Mutating an antibody Fv against a bacterial DUF3795 protein

The target, a bacterial DUF3795 domain-containing protein: MTDKMVAFCGICCTDCPAYIATQKDDEVEKRKVAEQWSKFSPEKPPLKPEEVECDGCFSISGRLFNYCKECQIRKCGLEKGVKNCAYCDEYLCDKLEKFFTQFPDVKKNLEEIRRSL

The starting antibody Fv: VH: QVQLVQSGAEVKKPGASVKVSCKASGYTYDFLNISWVRQAPGQGIEWMGWILDQYDLINYAQKVQGRVTMTTDRSTSTAYMDLRSLRSDDTAVYYCARIGIASISGNKLYVTIRVWGQGTTVTVSS VL: DVVMTQSPLSLPVTLGQPASISCRSSQSLVASEGEILVNWFQQRPGQSPRRLIYKVSERDSGVPDRFSGSGSGTDFTLKISRVEAEDVGFYYCMQNLQDPHTFGGGTKVEIK

In silico complex, binder last:
């Protein structure tokens, strides 16, 4: 692991336990993540270790956690071809504003990047 | 906010090669995800291929495969399209275009064309 | 290869009036997740193309809301609700569901 990976939305993928377990090819850690994350959606079947595999927000491989596959911010960033939303000409679009309402601490990551631009 | 500036017009003889450059301006453009298309005089637009520099993926149109090489140089923010064994029907305006990923559906990756360069006229004549 | 057939080839219009351009594909352009992978480009005289619409109906940044796209399966339409002088030029549909990406033959829009 060589560099910090800030996702399109500002979440740090390199701090994500699913990403870390996937890059280490660590089946024990994948199982722990699957058990822990299954608690957030008890109405759904428990997650299997392979279902939490994730190569990060920018990955176009099949190894993405389902939330990332369905994320509208990720889909927009991929379509625009931007490094992350800090680099987007439409920064603080409606998608980001809605996301930051739920995750206000993540906004700081993108704001810091924008100040350095 | 990335602009694409292409190299100037070229006049070539059949059998020669041409290398068109496409420079991305802007210090925030770390990767060169580029599609190449061409438009012959009075004709429609023909896709030649794309390079997703970010992912080390290249996809050439079958019609030009074997004659085309698409490369990038991140240190100069420049993409290149090298077309070899030129024929008179290669006469066209060649465009580079910034691309993105429109959709990932199943195992398929769908690439879209967004922002176009100004075009480079290549004339192949004896 | 997917064939994209545009009509009309030439579309003389009156300023302020609506205009409609059709594009028909030789096969369905619906991806497995339901996205319809059709794009519309505008090429003004002497200029490079500009994307107007992607994924059948999504308007690109900075494109006026008088432009709209619609369609399903194999039949797609670009509409201009009120044509302005700056709308003169060629319009192309493009599919990006299958390689090679293929374009329609173009529609020339000009003011009467």
């Amino acid at each position: 692991m060589t560099d910090k990976m800030v996702a399109f939305c500002g979440i740090c993928c390199t701090d994500c336990p699913a990403y870390i377990a996937t890059q280490k090819d660590d089946e024990v850690e994948k199982r722990k993540v699957a058990e822990q994350w299954s608690k957030f959606s008890p109405e759904k079947p428990p997650l299997k270790p392979e279902e939490v595999e994730c190569d990060g927000c920018f990955s176009i491989s099949g190894r993405l956690f389902n939330y990332c596959k369905e994320c509208q911010i990720r889909k927009c960033g991929l379509e625009k071809g931007v490094k992350n939303c800090a680099y987007c000409d439409e920064y603080l679009c409606d998608k980001l504003e809605k996301f930051f309402t739920q995750f206000p601490d993540v906004k700081k990551n993108l704001e810091e990047i924008r100040r350095s631009l | 906010q990335v602009q694409l500036v292409q190299s100037g017009a070229e006049v070539k003889k059949p059998g020669a090669s041409v290398k068109v450059s496409c420079k991305a301006s802007g210090y925030t453009y770390d990767f060169l995800n580029i599609s190449w298309v061409r438009q012959a005089p009075g004709q429609g637009i023909e896709w030649m291929g794309w390079i997703l520099d970010q992912y080390d993926l290249i996809n050439y149109a079958q019609k030009v495969q074997g004659r085309v090489t698409m490369t990038t140089d991140r240190s100069t923010s420049t993409a290149y399209m090298d077309l070899r064994s030129l024929r008179s029907d290669d006469t066209a305006v060649y465009y580079c275009a910034r691309i993105g990923i429109a959709s990932i559906s199943g195992n398929k990756l769908y690439v879209t064309i967004r922002v176009w360069g100004q075009g480079t006229t290549v004339t192949v004549s004896s | 290869d997917v064939v994209m057939t545009q009509s009309p080839l030439s579309l003389p219009v009156t300023l302020g009036q609506p205009a409609s351009i059709s594009c028909r594909s030789s096969q369905s352009l619906v991806a497995s997740e339901g996205e319809i992978l059709v794009n519309w480009f505008q090429q003004r005289p002497g200029q490079s193309p500009r994307r107007l619409i992607y994924k059948v109906s999504e308007r690109d940044s900075g494109v006026p809301d008088r432009f709209s796209g619609s369609g399903s399966g194999t039949d797609f339409t670009l509409k201009i609700s009120r044509v302005e002088a700056e709308d003169v030029g060629f319009y192309y549909c493009m599919q990006n569901l299958q390689d090679p990406h293929t374009f329609g033959g173009g529609t020339k829009v000009e003011i009467k």

The site combined a helical stretch of the target, including L78, E79 and K80, with loop residues such as F58, I60, G81, K83 and E90. Heavy-chain CDR-H3 lay against I60, L78 and E79, with CDR-H1 near K83, CDR-H2 near F58, and the light chain beside E79 and E90. Residues are numbered sequentially along each chain, and those given without a chain label belong to the target.

All structures and binding changes here were predicted by computer, and none was observed in an experiment. Each mutant was built on the baseline, the best design up to that point, and compared with it.

When heavy-chain L109G was made, predicted binding to the target went down sharply. The leucine, in CDR-H3, had rested against I60, and the mutant could not be placed reliably on the target. Glycine offers no nonpolar side chain and lets the backbone move more freely, and either effect could have unsettled the loop. The starting design remained the baseline.

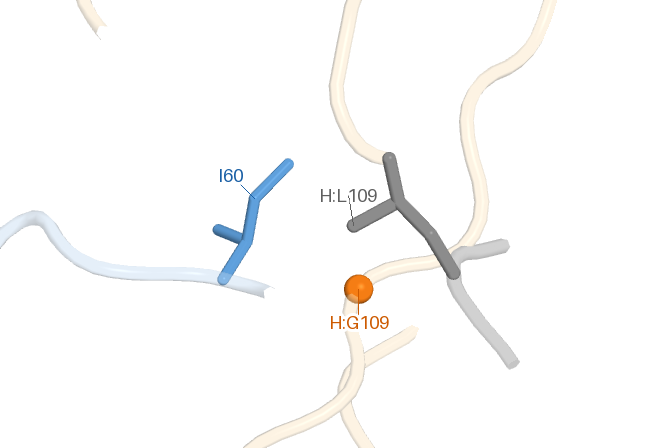
Heavy-chain L109G beside I60, with the old side chain in gray, the new one in orange and the target in blue. In every panel, a dashed line is a polar contact in that particular model; some don't hold up in repeat predictions, and the text doesn't count them.

In the presence of heavy-chain L57I, A102V and N107G, predicted binding appeared enhanced. Position 57, in CDR-H2, only grazed I60 with either side chain, and position 107, in CDR-H3, made no lasting contact before or after. The visible change was at CDR-H3 position 102, where alanine had just brushed E79 and valine settled against it. Glutamate has nonpolar carbons beneath its charged tip, which a small hydrophobic group can cover. That was a plausible source of the gain, but the mutations were not separated, and all three entered the baseline.

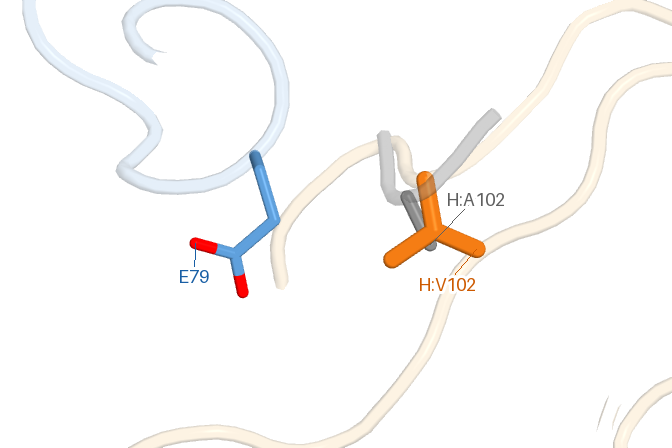
Heavy-chain A102V next to the target's E79.

Now, when it came to heavy-chain G100T, predicted binding got much worse. This CDR-H3 glycine had lightly touched L78 and E79, and with threonine the model found no dependable arrangement of the complex. A glycine can matter by leaving room, or by adopting backbone angles that other residues resist. Either might have helped the neighboring heavy-chain I101 form its backbone hydrogen bonds to L78 and E79. The glycine was kept.

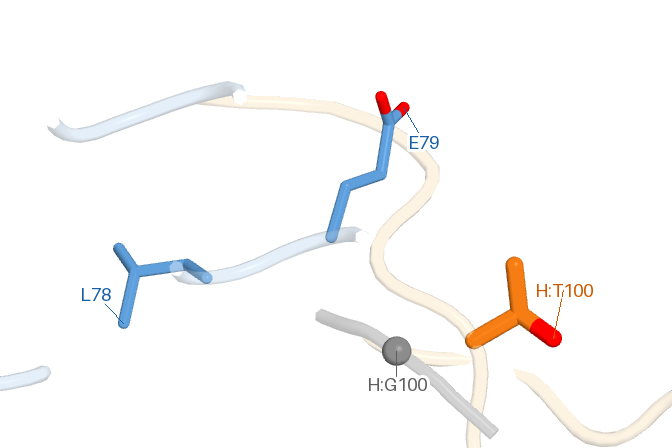
Heavy-chain G100T near the target's L78 and E79.

Once heavy-chain Y27L was made, predicted binding went up. The CDR-H1 tyrosine had leaned on L117, whereas the leucine had no steady partner on the target. Elsewhere, heavy-chain Y29 gained a hydrogen bond to the backbone of G81, and heavy-chain R98 lost one to the backbone of K80. The benefit was therefore probably indirect, with the smaller residue perhaps letting CDR-H1 sit more comfortably. The mutation was carried forward.

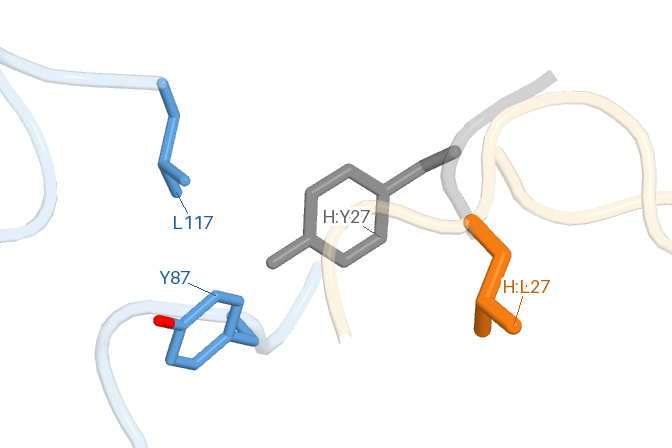
Heavy-chain Y27L with the target's Y87 and L117.

With heavy-chain L109P present, modelled binding appeared enhanced. Proline lay against I60 as leucine had, and heavy-chain D30 regained a salt bridge to K83 that had lapsed since the starting design. Proline supplies a nonpolar ring while restricting the backbone. Taken with the glycine result, this suggested that the position favored hydrophobic contact from a well-ordered loop. The proline joined the baseline.

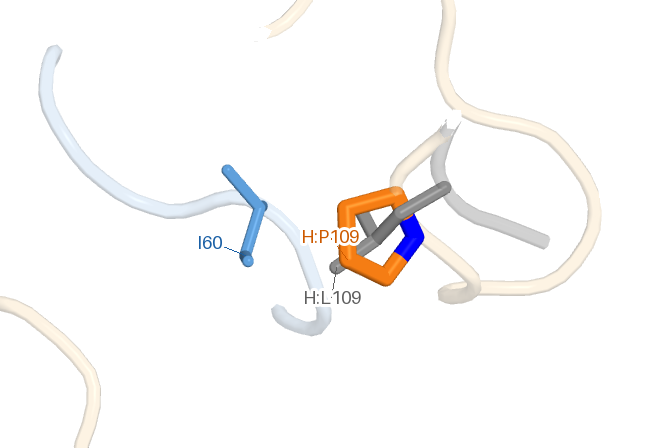
Heavy-chain L109P against the target's I60.

When it came to heavy-chain Y55M and R114E together with light-chain S61K, predicted binding got far worse. In the baseline, heavy-chain Y55 hydrogen-bonded to the backbone of F58 and touched I60, and light-chain S61 hydrogen-bonded to E90. Heavy-chain R114 by now lay against E79 and K80, forming a salt bridge with E79 and a hydrogen bond to its backbone. The mutant had no trustworthy structure with the target. Methionine lacks the tyrosine hydroxyl, and glutamate would have brought negative charge toward E79, but no single mutation could be blamed. All three were discarded.

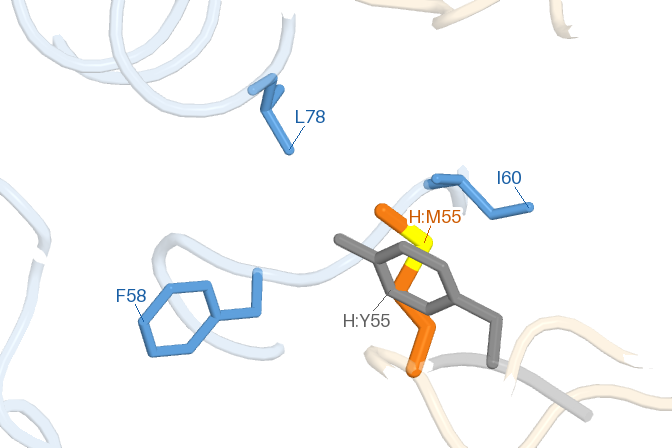
Heavy-chain Y55M with the target's F58, I60 and L78.

When heavy-chain V102P was made, expected binding fell steeply. The valine had covered part of E79, and the proline mutant's position on the target was uncertain. Proline removes a backbone NH and constrains the preceding residue, here heavy-chain I101, so it may have distorted the segment that hydrogen-bonded to the target. What suited position 109 did not suit this part of the same loop, and valine stayed.

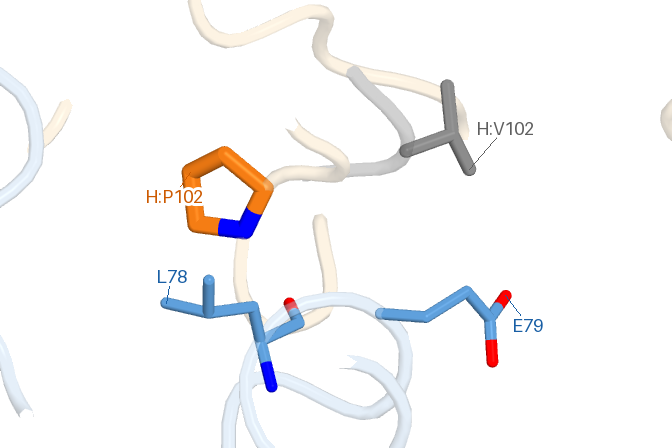
Heavy-chain V102P laid onto the baseline's pose, near L78 and E79.

In the presence of heavy-chain G100I, predicted binding appeared greatly diminished. The glycine's close approach to L78 and E79 again gave way to a complex that could not be modelled with confidence. Polar threonine and nonpolar isoleucine had fared alike, which pointed to bulk or backbone shape more than polarity. Both branch right beside the backbone, so they left open whether a smaller side chain might fit. The baseline was unchanged.

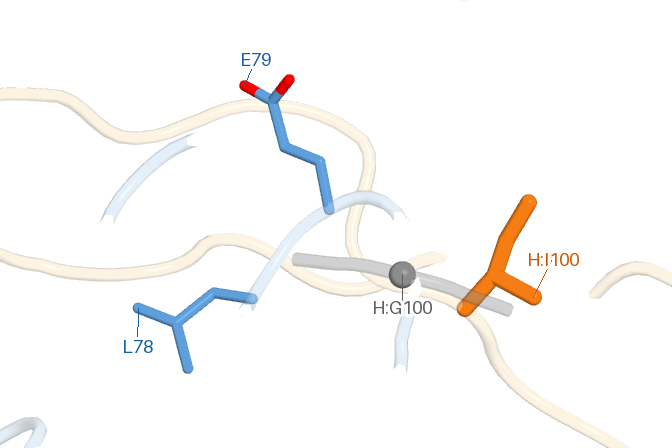
Heavy-chain G100I beside the target's L78 and E79.

As for heavy-chain I104K, predicted binding got worse. The CDR-H3 isoleucine had nestled against I60, while the lysine made only glancing contact. A flexible side chain with a charged tip prefers water, and it was probably a poor cover for this hydrophobic patch. Isoleucine was retained.

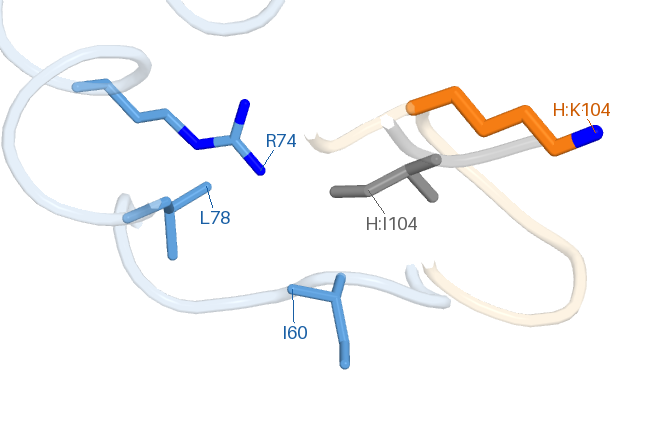
Heavy-chain I104K with the target's I60, R74 and L78.

When heavy-chain F31D, I104F and G107N were made together, predicted binding went down a long way. In CDR-H1, phenylalanine had lain against K83, but aspartate made no stable contact despite its complementary charge. Heavy-chain Y29 also lost its contact with Y87, and heavy-chain D30 its salt bridge to K83. Other contacts grew: heavy-chain F104 reached L78 as well as I60, heavy-chain N107 pressed against the target's S61 where glycine had only skimmed I60 and S61, and heavy-chain R98 hydrogen-bonded to the backbone of G81. The CDR-H1 losses may have outweighed these gains, although the mutations were not tested separately. None was kept.

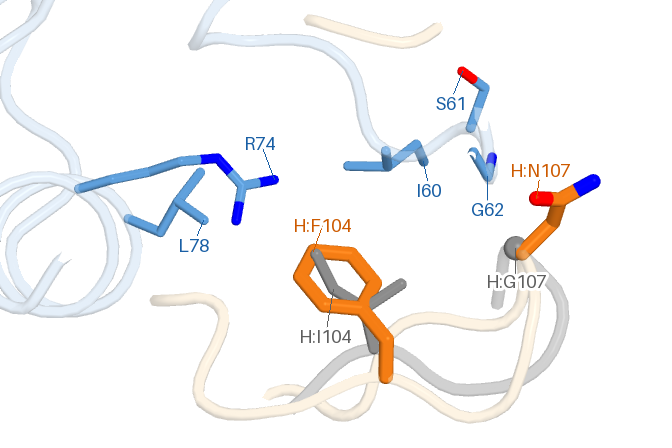
Heavy-chain I104F and G107N among the target's I60, S61, R74 and L78.

In the presence of light-chain D60A, predicted binding appeared essentially unaffected. Neither aspartate nor alanine at this CDR-L2 position held a contact with the target, even though the adjacent light-chain S61 reached E90. The charge apparently contributed little from there, and the baseline kept its aspartate.

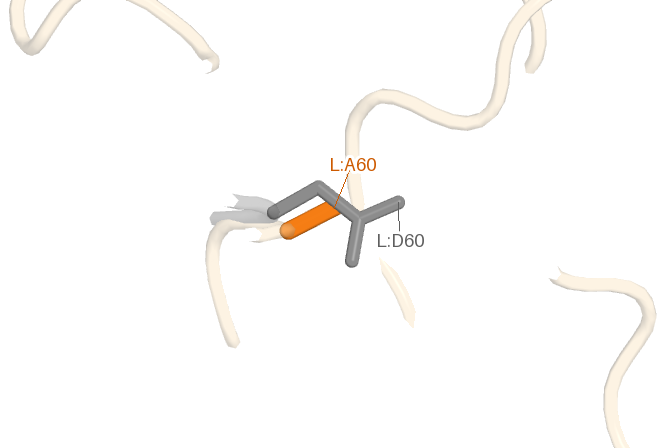
Light-chain D60A, with no target residue near enough to be drawn.

Now, when it came to heavy-chain I57L, G100F and R114V, computed binding got much worse. Position 57 had only grazed I60, but the other mutations put a large ring where glycine approached L78 and E79, and removed the arginine that paired with E79. No reliable complex emerged. The result agreed with the earlier glycine replacements without isolating the phenylalanine as its cause, and the mutant was set aside.

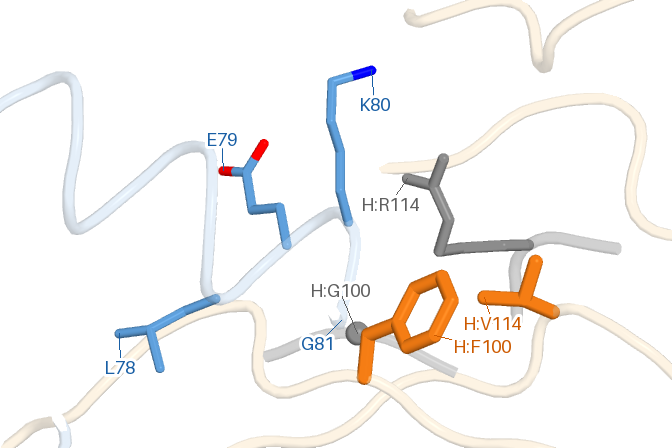
Heavy-chain G100F and R114V around the target's L78, E79, K80 and G81.

When heavy-chain I99T, I101W and R114D were introduced, predicted binding dropped heavily. In the baseline, heavy-chain I99 brushed G81, and heavy-chain I101 rested its side chain on L78 while its backbone bonded to L78 and E79. The model could not settle on a placement for the mutant. Tryptophan may have been too large, and aspartate at position 114 would have replaced attraction to E79 with repulsion. Their shares of the loss were unknown, and the baseline stood.

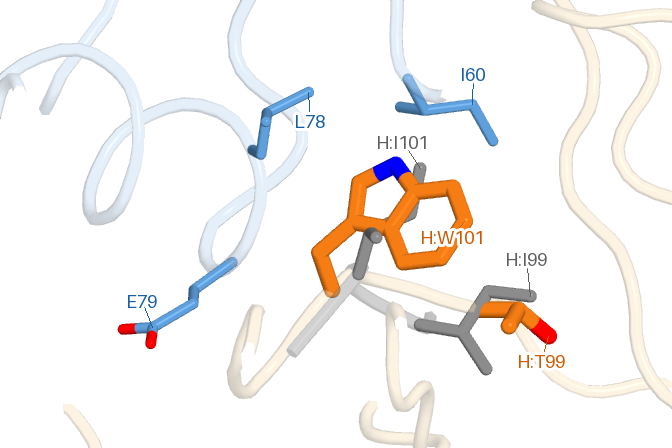
Heavy-chain I101W and I99T near the target's I60, L78 and E79.

With heavy-chain R114H alone, predicted binding appeared diminished. Histidine, shorter and mostly uncharged, kept none of the arginine's contacts with E79 and K80. The light chain changed its hold on E79: light-chain Y54 gained a hydrogen bond and light-chain K55 a salt bridge, while light-chain R51 lost its salt bridge. This exchange apparently fell short of replacing the arginine, whose reach and charge seemed worthwhile despite the like charge of nearby K80. Arginine stayed.

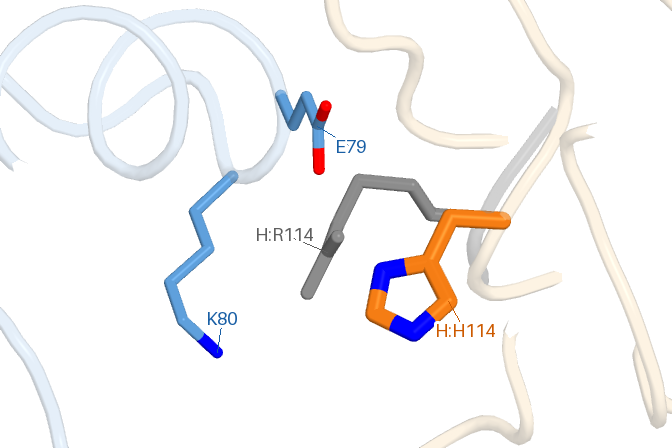
Heavy-chain R114H beside the target's E79 and K80.

When it came to heavy-chain I101H, predicted binding got far worse. The isoleucine had combined nonpolar contact at L78 with backbone hydrogen bonds, and the histidine mutant yielded no credible bound structure. Histidine has the same backbone groups, so the difficulty presumably lay in fitting a flat, polar ring where the branched hydrocarbon had been. The mutation was dropped.

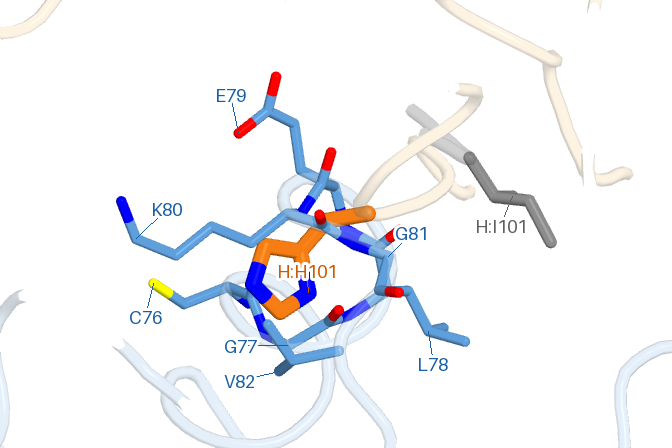
Heavy-chain I101H laid onto the baseline's pose, with the target stretch from C76 to V82.

When heavy-chain I101R was made, expected binding went down sharply. Again the contacts with L78 and E79 gave way to an uncertain placement. Having the acidic E79 nearby did not make a positive charge useful here, probably because the long arginine fitted badly against L78. The baseline was left as it was.

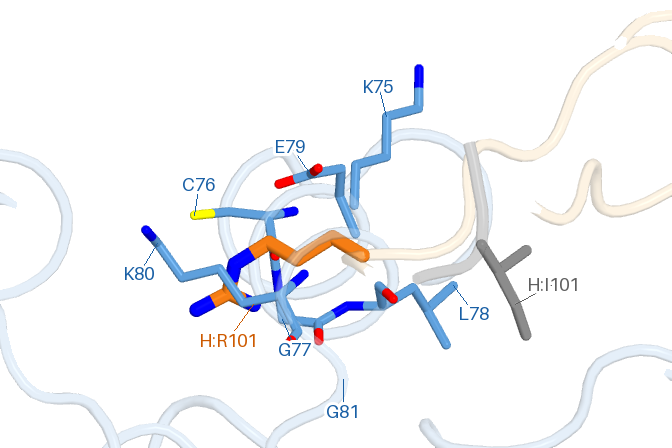
Heavy-chain I101R laid onto the baseline's pose, with the target stretch from K75 to G81.

In the presence of heavy-chain I101L, predicted binding appeared greatly diminished. Leucine preserved both the backbone hydrogen bonds and the contact with L78. Heavy-chain T28 even gained contact with Y87, and heavy-chain R114 a hydrogen bond to the backbone of K80, but heavy-chain I104 lost its hold on I60. These changes hardly explained so large a drop. Since leucine differs from isoleucine only in where it branches, exact shape seemed to matter, as the other replacements also suggested. Isoleucine was kept.

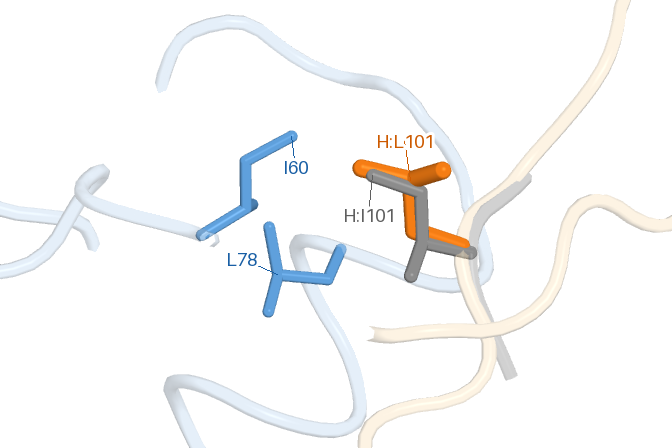
Heavy-chain I101L with the target's I60 and L78.

The best design overall carried heavy-chain Y27L, L57I, A102V, N107G and L109P, with the light chain unchanged. Its interface was modelled with confidence, and it was predicted to bind far better than the starting design.

Its sequence was: VH: QVQLVQSGAEVKKPGASVKVSCKASGLTYDFLNISWVRQAPGQGIEWMGWILDQYDIINYAQKVQGRVTMTTDRSTSTAYMDLRSLRSDDTAVYYCARIGIVSISGGKPYVTIRVWGQGTTVTVSS VL: DVVMTQSPLSLPVTLGQPASISCRSSQSLVASEGEILVNWFQQRPGQSPRRLIYKVSERDSGVPDRFSGSGSGTDFTLKISRVEAEDVGFYYCMQNLQDPHTFGGGTKVEIK

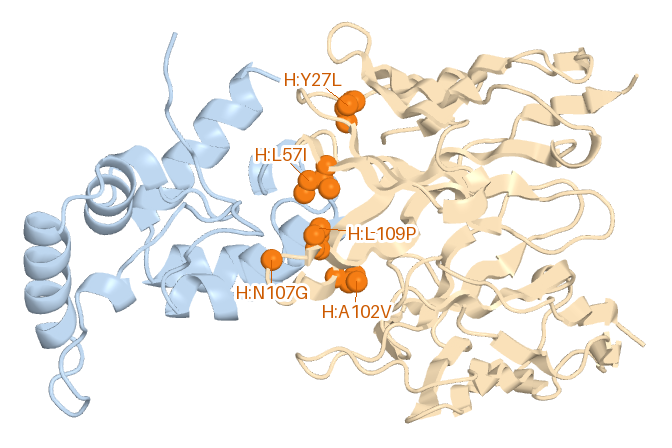
The whole final complex, with the target in pale blue, the binder in pale orange and the side chains that differ from the start as orange spheres.

The predictions favored a binder that fitted closely along L78 and E79, with glycine at heavy-chain position 100, isoleucine at 101 and a small nonpolar residue such as valine at 102. They favored hydrophobic cover for I60, from heavy-chain I104 and P109, and a long, positive side chain at heavy-chain position 114, which shared E79 with light-chain R51 and Y54. Around this core, heavy-chain Y29 met G81 through Y87 at selected points, heavy-chain D30 and F31 gave K83 a charge partner and a ring, heavy-chain Y55 bonded to the backbone of F58, and light-chain S61 bonded to E90, although none of these was tested alone. Leucine was preferred to tyrosine at heavy-chain position 27 even without a steady contact. On the heavy chain, the predictions argued against bulk at 100, any of the tested replacements at 101, proline at 102, lysine at 104, glycine at 109 and loss of the arginine at 114.